Designing a nanobody against a Prevotella DUF4160 protein

The target is a DUF4160 domain-containing protein from an unclassified Prevotella.

Target sequence: MPTLFIIFGFRFMFYSNDHTPIHIHVIKDGCEAKYNVEPVELVFNHGFKRHDLSLIESIVLENKEIIIERWHSYFNK

Starting nanobody, numbered sequentially along the chain: QVQLQESGGGLVQAGGSLRLSCAASGTLGGINAMGWYRQAPGKERELVAGIDTGGFIVYADSVKGRFTISRDNAKNTVYLQMNSLKPEDTAVYYCAVEEADAESYLRQILYWGQGTQVTVSS

The two are predicted to dock like this:
Amino acid sequence: MPTLFIIFGFRFMFYSNDHTPIHIHVIKDGCEAKYNVEPVELVFNHGFKRHDLSLIESIVLENKEIIIERWHSYFNK
Amino acid sequence: QVQLQESGGGLVQAGGSLRLSCAASGTLGGINAMGWYRQAPGKERELVAGIDTGGFIVYADSVKGRFTISRDNAKNTVYLQMNSLKPEDTAVYYCAVEEADAESYLRQILYWGQGTQVTVSS
Repeated sequence: MPTLFIIFGFRFMFYSNDHTPIHIHVIKDGCEAKYNVEPVELVFNHGFKRHDLSLIESIVLENKEIIIERWHSYFNK
Repeated sequence: QVQLQESGGGLVQAGGSLRLSCAASGTLGGINAMGWYRQAPGKERELVAGIDTGGFIVYADSVKGRFTISRDNAKNTVYLQMNSLKPEDTAVYYCAVEEADAESYLRQILYWGQGTQVTVSS
């Protein structure tokens, strides 16, 4: 699975399935979360604590347009 | 091998501003992030702000709205504009550069600066 962004311990990536809504996975220290991006919404959380999820949501919100552009480019849609 | 040169720290009154800079020498891989951590006495080192080559940004909640990170990719230099400084911002600030390992996408290589003291007096 390709890593799309690395930002100080967080790995943000798209998995091979391209189903809508647009979504991104976040991995750090054996924890994983999945966020929809339109709108930004937590889909599932495996191991991240509330503080980490708040930071991750903030990152996705701050970078929403870049994530969407990269999603379309990655899946050629 | 990447080496980091930090500058811009010092003593400032609360409400004041400082600008930190950090230049990376050597060649960075295509996927990298540059940014700042800080460590106050008796506390753990914490991420302050980071920015990747494409403009993907993170801020710690404690600095959002007061600090602005930017980078000059041509100079491999990252800047942290620190406004509305508070005594609780007092710490050693470490420039950090993270790049993806070319042989393992699951590993990051992390480089550290020497650290610069920022002291905010009340």

All structures and outcomes here are computed predictions, and none has been checked by experiment.

What happens when the binder takes M to R at position 34 and F to L at position 56? The variant ranks worse, so the starting sequence remains the working design. M34 in CDR1 only grazes target F8, while F56 in CDR2 rests against target F5, I7, F12, I59, N63 and I67. Leucine may cover this mostly nonpolar patch less well, but the variant has no reliable pose and either swap could be responsible.

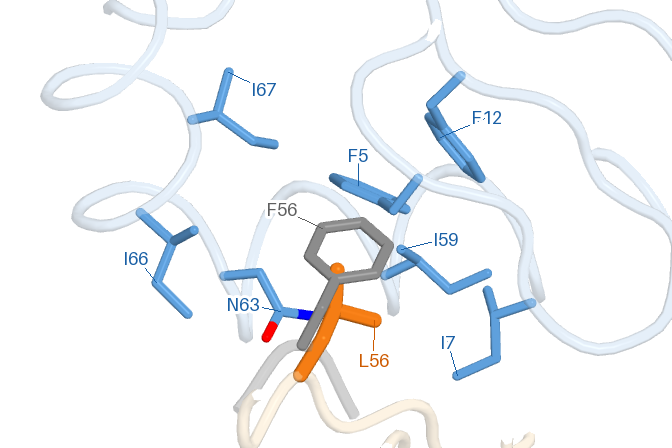
F to L at position 56, with the old side chain gray, the new one orange, and target residues including F5, I7 and N63 blue. These views use one predicted model apiece and draw its polar contacts as dashes; the discussion ignores those that don't recur across predictions.

How does G to L at position 35 fare? It ranks far worse and is dropped. Binder G35 lies at the edge of target F8. The new complex cannot be placed with confidence, but a reasonable inference is that a leucine side chain takes space the target's ring needs.

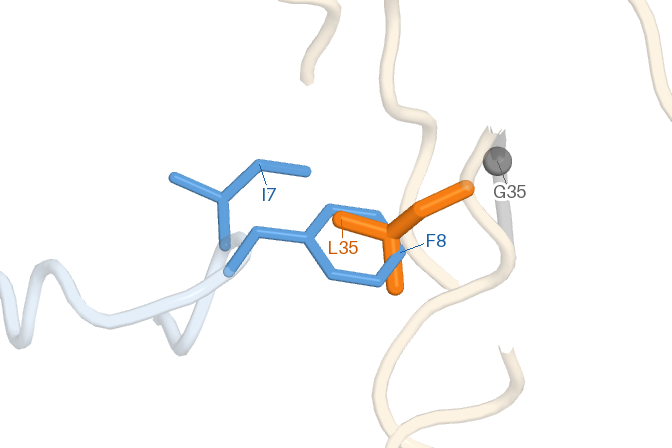
G to L at position 35, overlaid on the earlier pose beside target I7 and F8.

What about F to E at position 56? This swap is predicted to destabilize the complex greatly, and F56 stays. No dependable pose emerges, but the broad contact of the old ring suggests a cause: glutamate offers little nonpolar surface, and its charge is costly to bury among the target's phenylalanines and isoleucines.

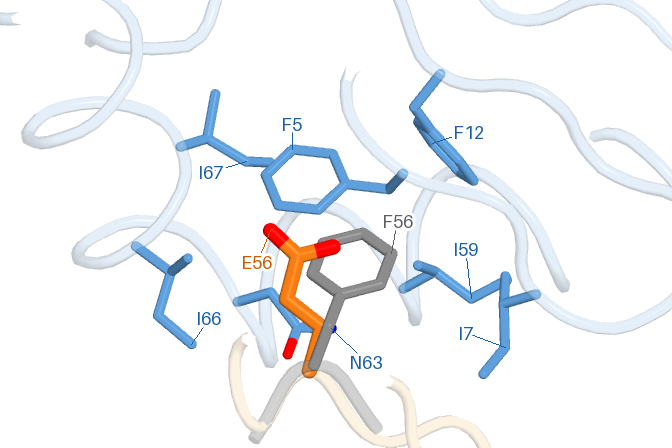
F to E at position 56, overlaid on the earlier pose near target F5, I7, I59 and N63.

What follows from Y to M at position 59 with E to F at position 98? The pair ranks far worse and is discarded. Binder Y59 only brushes target E62, whereas E98 in CDR3 lies against target I6 and F8 and hydrogen-bonds to the backbone of F8 and G9. A phenylalanine side chain cannot make those bonds. That is a plausible cost, although the new arrangement is uncertain and neither swap is isolated.

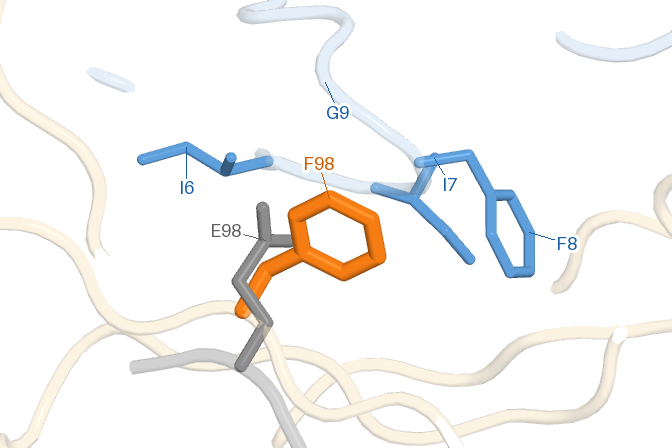
E to F at position 98, with target I6, I7, F8 and G9.

How do G to I at position 35 and E to L at position 98 perform together? They rank far worse, and neither is kept. Both sites face target F8. Isoleucine may crowd that ring, and leucine lacks the oxygens through which glutamate bonds to the target backbone. Without a trustworthy pose, both explanations remain inferences.

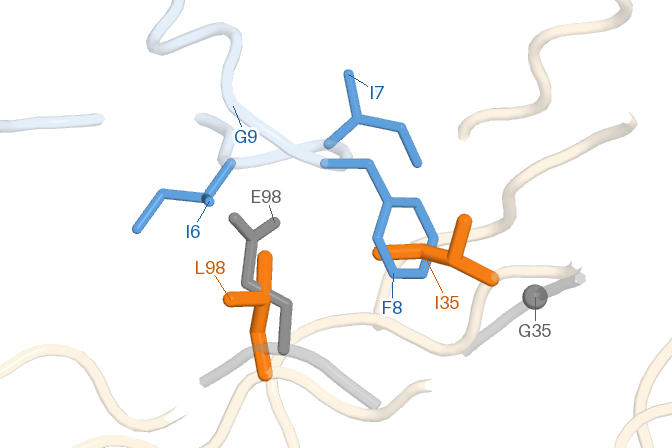
G to I at position 35 and E to L at position 98, overlaid on the earlier pose beside target I6 through G9.

What is the effect of I to W at position 31 with Y to R at position 105? The prediction is a much less stable complex, so the working design stands. Binder I31 leans on target I6, and Y105 has a backbone hydrogen bond with target R11. Tryptophan may be too bulky, or the new arginine may repel R11, but there is no reliable structure to decide between them.

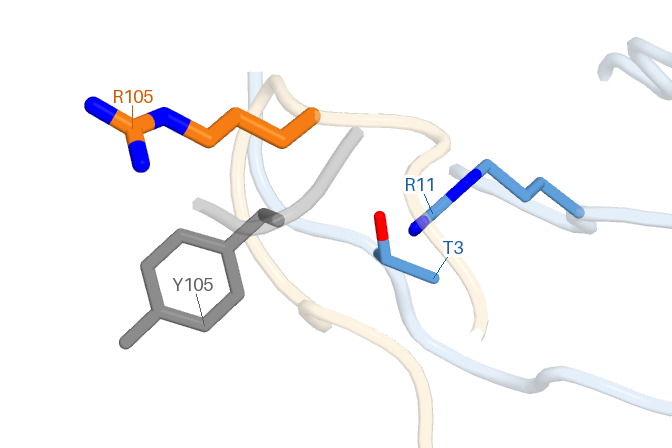
Y to R at position 105, overlaid on the earlier pose with target T3 and R11.

What do Q to L at position 108 and I to Y at position 109 do? This CDR3 variant ranks better and becomes the working design. Binder Q108 sits against target I6 and R11, while its replacement only skims target I6 and G9. Position 109 has no consistent target contact before or after.

Elsewhere, binder N32 gains a hydrogen bond to the backbone of target I6, L47 reaches target L55, and F56 reaches target I66. Meanwhile, binder I31 leaves target I6, and A33 and F56 leave target I7. The benefit may come from this resettling of the interface, though it cannot be assigned to either swap.

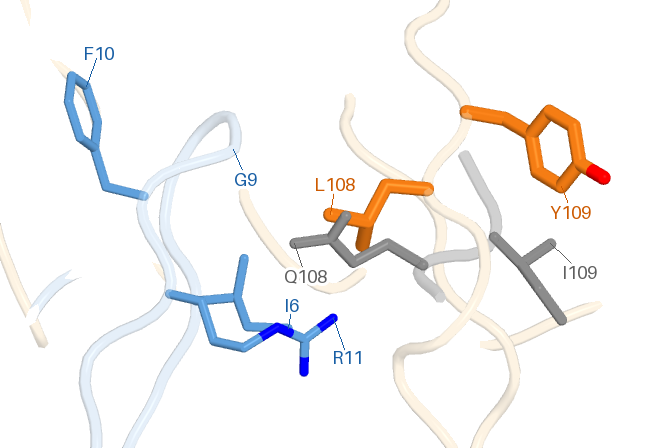
Q to L at position 108 and I to Y at position 109, with target I6, G9, F10 and R11.

Where does F to L at position 56 with Y to D at position 105 land? It ranks worse than the new working design and is set aside. Binder L56 keeps target F5 and N63 and picks up I7, but gives up L4 and I66. D105 loses both the tyrosine's contact with target I6 and the backbone bond with target R11. Binder I57 and A96 also part from target E62 and F8, respectively, so the cost may be spread across the interface.

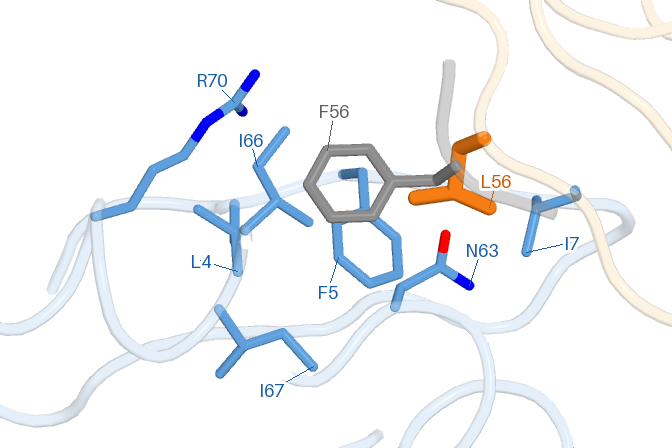
F to L at position 56, among target residues including L4, F5, I7, N63 and I66.

And G to Y at position 50 with S to Q at position 104? The variant ranks far worse and is dropped. Binder G50 makes only faint contact with target I7 and F8, as S104 does with target R11. A large ring in place of glycine may obstruct the target's approach, but the pose is unresolved and the second swap may contribute.

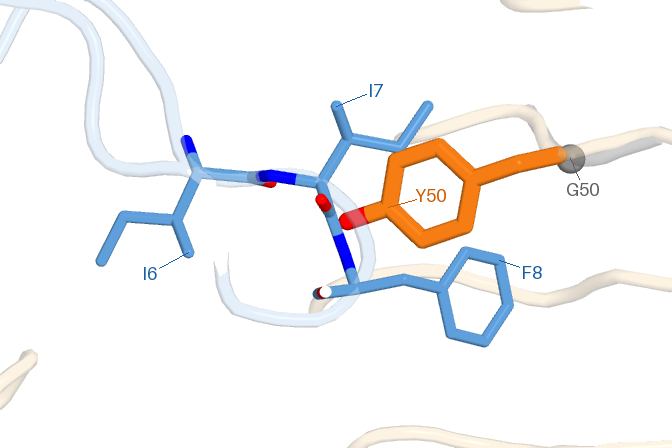
G to Y at position 50, overlaid on the earlier pose beside target I6, I7 and F8.

What comes of V to A at position 58? It is predicted to stabilize the complex and joins the working design. Valine contacts target I7 and I59, while alanine keeps only I59. The contacts alone do not explain the gain, though a smaller side chain may let CDR2 settle more comfortably against the target helix.

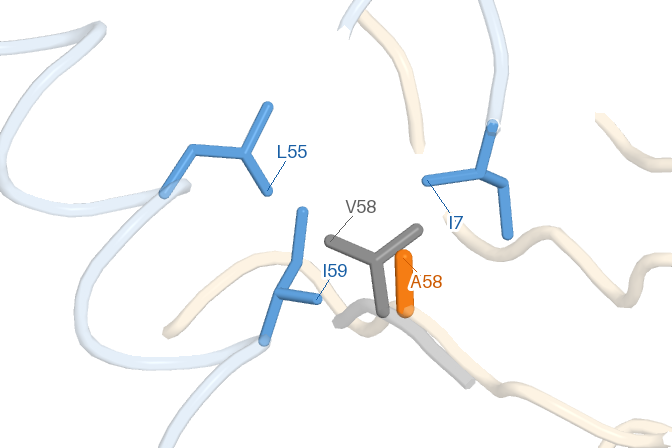
V to A at position 58, with target I7, L55 and I59.

How does F to L at position 56 fare alongside L to I at position 106? It ranks far worse, and neither swap is retained. Binder L56 again trades target L4 and I66 for I7, and binder I57 loses target E62. Either residue at 106 merely grazes target R11. The pattern suggests that the reach of the F56 ring matters, although leucine is not tested there alone.

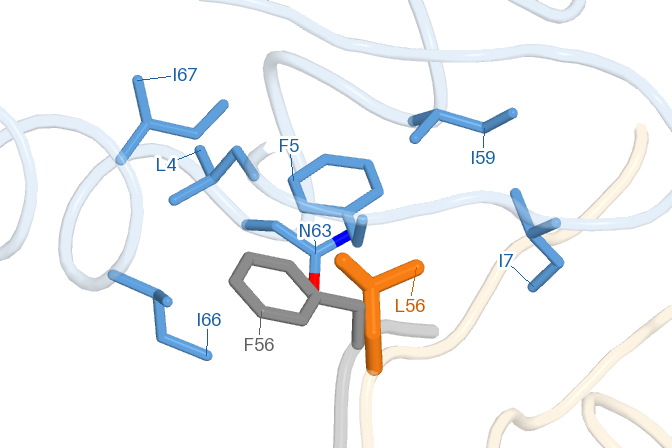
F to L at position 56, near target L4, F5, I7, I59, N63 and I66.

What about N to L at position 32 with L to H at position 108? Together they are predicted to destabilize the complex and are left out. Both new side chains lie against target I6, but binder L32 lacks asparagine's hydrogen bond to that residue's backbone. Nonpolar contact may be a poor substitute for the bond, though histidine could share the cost.

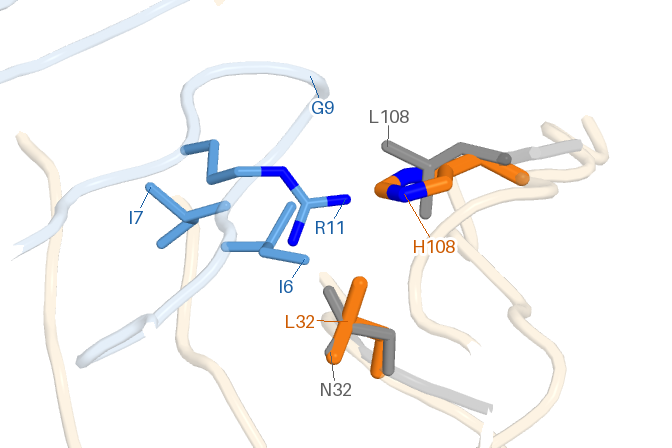
N to L at position 32 and L to H at position 108, with target I6, I7, G9 and R11.

What does Y to R at position 59 do? The ranking is about the same, so Y59 stays. In the working design, this tyrosine rests on target E62 and has a backbone hydrogen bond with target S58. Arginine keeps the bond and forms a salt bridge with E62, while binder A58 gains target I7. The charge pair may only offset the lost ring contact and the cost of shedding water.

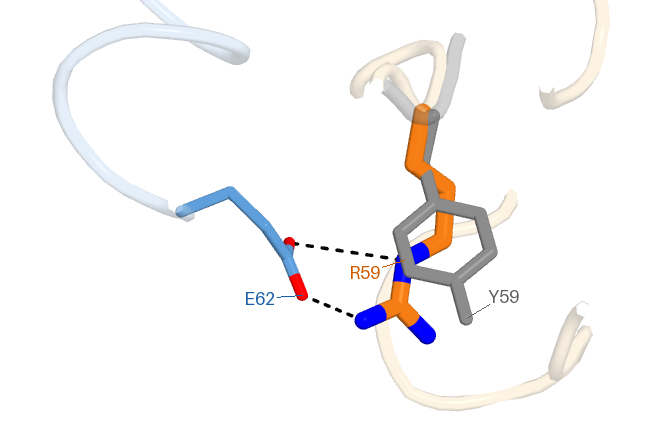
Y to R at position 59, beside target E62.

How do D to T at position 52 and T to S at position 53 perform? They rank better, and both enter the working design. Binder D52 only brushes target F5, I6 and I7, whereas T52 settles against I7. Position 53 has no lasting target contact in either form. Exchanging a charge for a side chain with a methyl group plausibly suits this nonpolar strand, but the gain belongs to the pair.

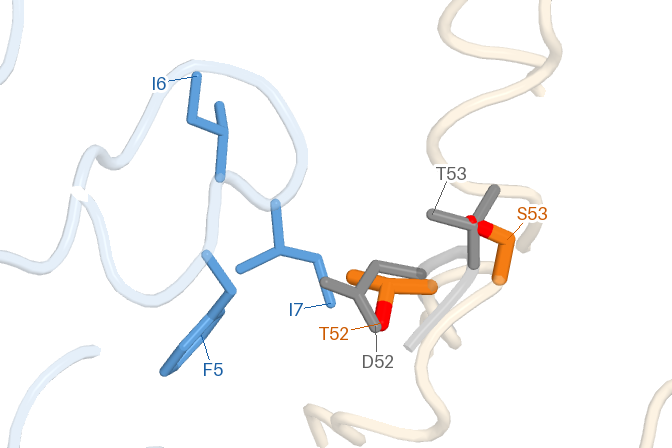
D to T at position 52 and T to S at position 53, with target F5, I6 and I7.

What happens with Y to F at position 105? The variant ranks about level, and Y105 is retained. Tyrosine contacts target I6 and has the backbone bond with target R11, while phenylalanine only skims R11. Those contacts apparently contribute little, or their loss is offset in a way the structure does not reveal.

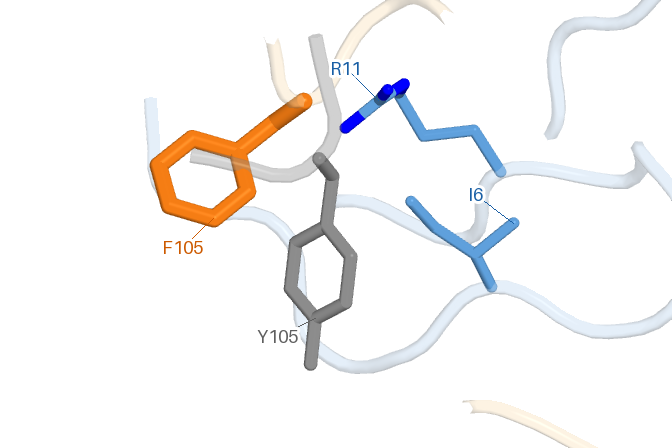
Y to F at position 105, with target I6 and R11.

What of E to L at position 98 on its own? It is predicted to destabilize the complex severely and is rejected. Leucine cannot replace glutamate's hydrogen bonds to the backbone of target F8 and G9, and no credible pose is found. Even beside hydrophobic side chains, this target loop appears to need a polar partner.

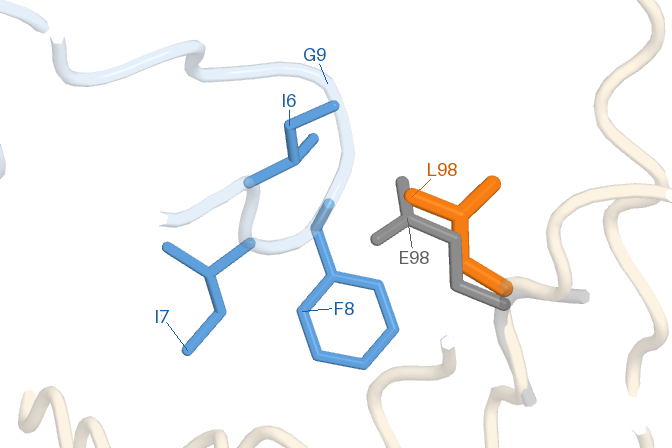
E to L at position 98, overlaid on the earlier pose near target I6 through G9.

Where do Y to W at position 59 and L to V at position 110 leave the design? It ranks worse, and the swaps are not kept. Binder W59 preserves the contacts with target S58 and E62, but the shorter V110 scarcely reaches target F8, which leucine presses against. Looser enclosure of F8 is a likely contributor, though the pair does not isolate it.

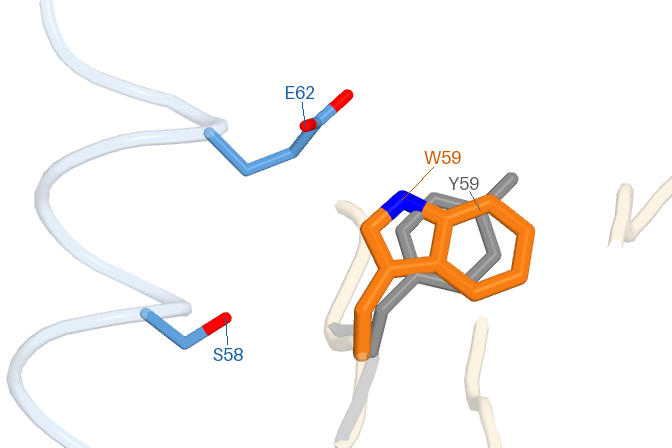
Y to W at position 59, with target S58 and E62.

What results from Y to H at position 59 with A to K at position 96? The variant ranks far worse and is discarded. Binder H59 keeps the old contacts and adds hydrogen bonding to target E62. K96 still meets target F8, but binder L110 loses that ring and L108 loses target I6. A long, charged lysine may disrupt the nonpolar surroundings of F8 enough to outweigh any added bonds.

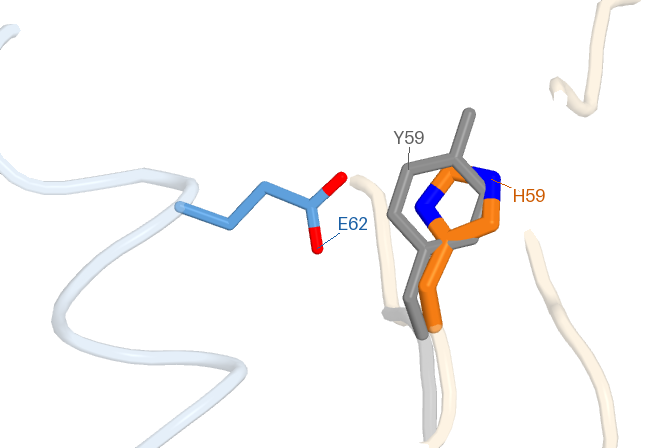
Y to H at position 59, beside target E62.

How does L to R at position 108 compare? Its rank is essentially unchanged, so L108 remains. Arginine gives up leucine's contact with target I6 and finds no steady partner. Binder Y105 loses its bond with target R11, while A33 regains target I7. Direct contact from position 108 thus seems dispensable.

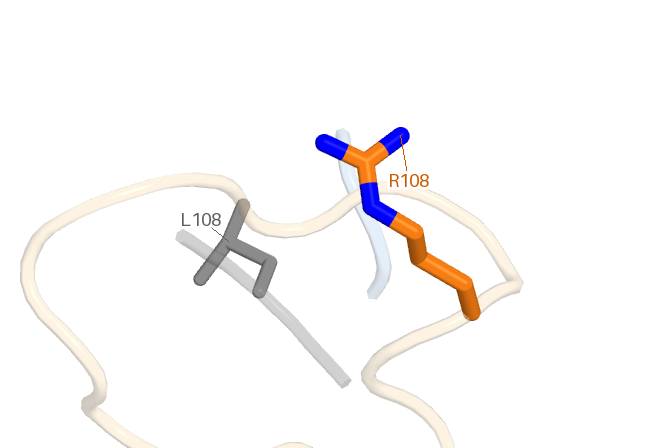
L to R at position 108, with the old binder overlaid on the new pose and no target residue close enough to draw.

The best design overall ranks far better than the start and has a confidently predicted interface. It carries D to T at position 52, T to S at position 53, V to A at position 58, Q to L at position 108 and I to Y at position 109.

Final sequence: QVQLQESGGGLVQAGGSLRLSCAASGTLGGINAMGWYRQAPGKERELVAGITSGGFIAYADSVKGRFTISRDNAKNTVYLQMNSLKPEDTAVYYCAVEEADAESYLRLYLYWGQGTQVTVSS

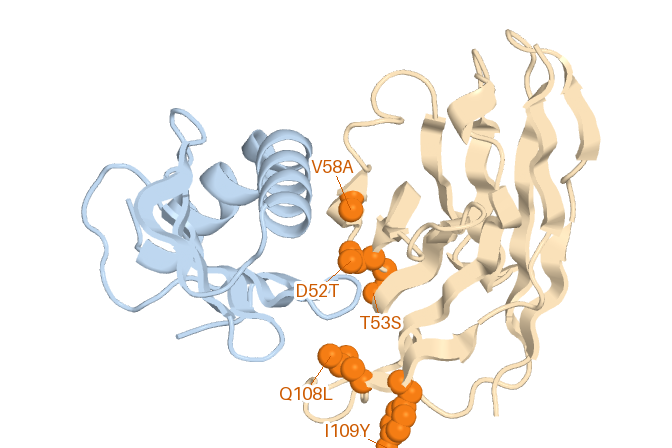
The whole final complex, with the target pale blue, the binder pale orange and the side chains that differ from the start as orange spheres.

The predictions favor a binder that surrounds target F8 with the largely nonpolar side chains of A33, Y37, L47, A96 and L110, while G35 and G50 appear to leave it room. They also favor polar partners for the nearby target backbone, with binder E98 bonding to F8 and G9 and binder N32 to I6. In CDR2, they prefer an aromatic F56 spanning target L4, F5, N63 and I66, and a small A58 against target I59. Uncharged T52 beside target I7 is favored in company with S53. Backbone bonds at binder positions 57 and 59, and hydrogen bonds from framework D61 and K64, line the target helix.

Binder positions 59, 105 and 108 each tolerate at least one alternative. The predictions argue most directly against bulk at 35, negative charge at 56 and a nonpolar side chain at 98. Paired swaps also counsel against a large ring at 50, leucine at 32 or 56, lysine at 96 and a shorter side chain at 110.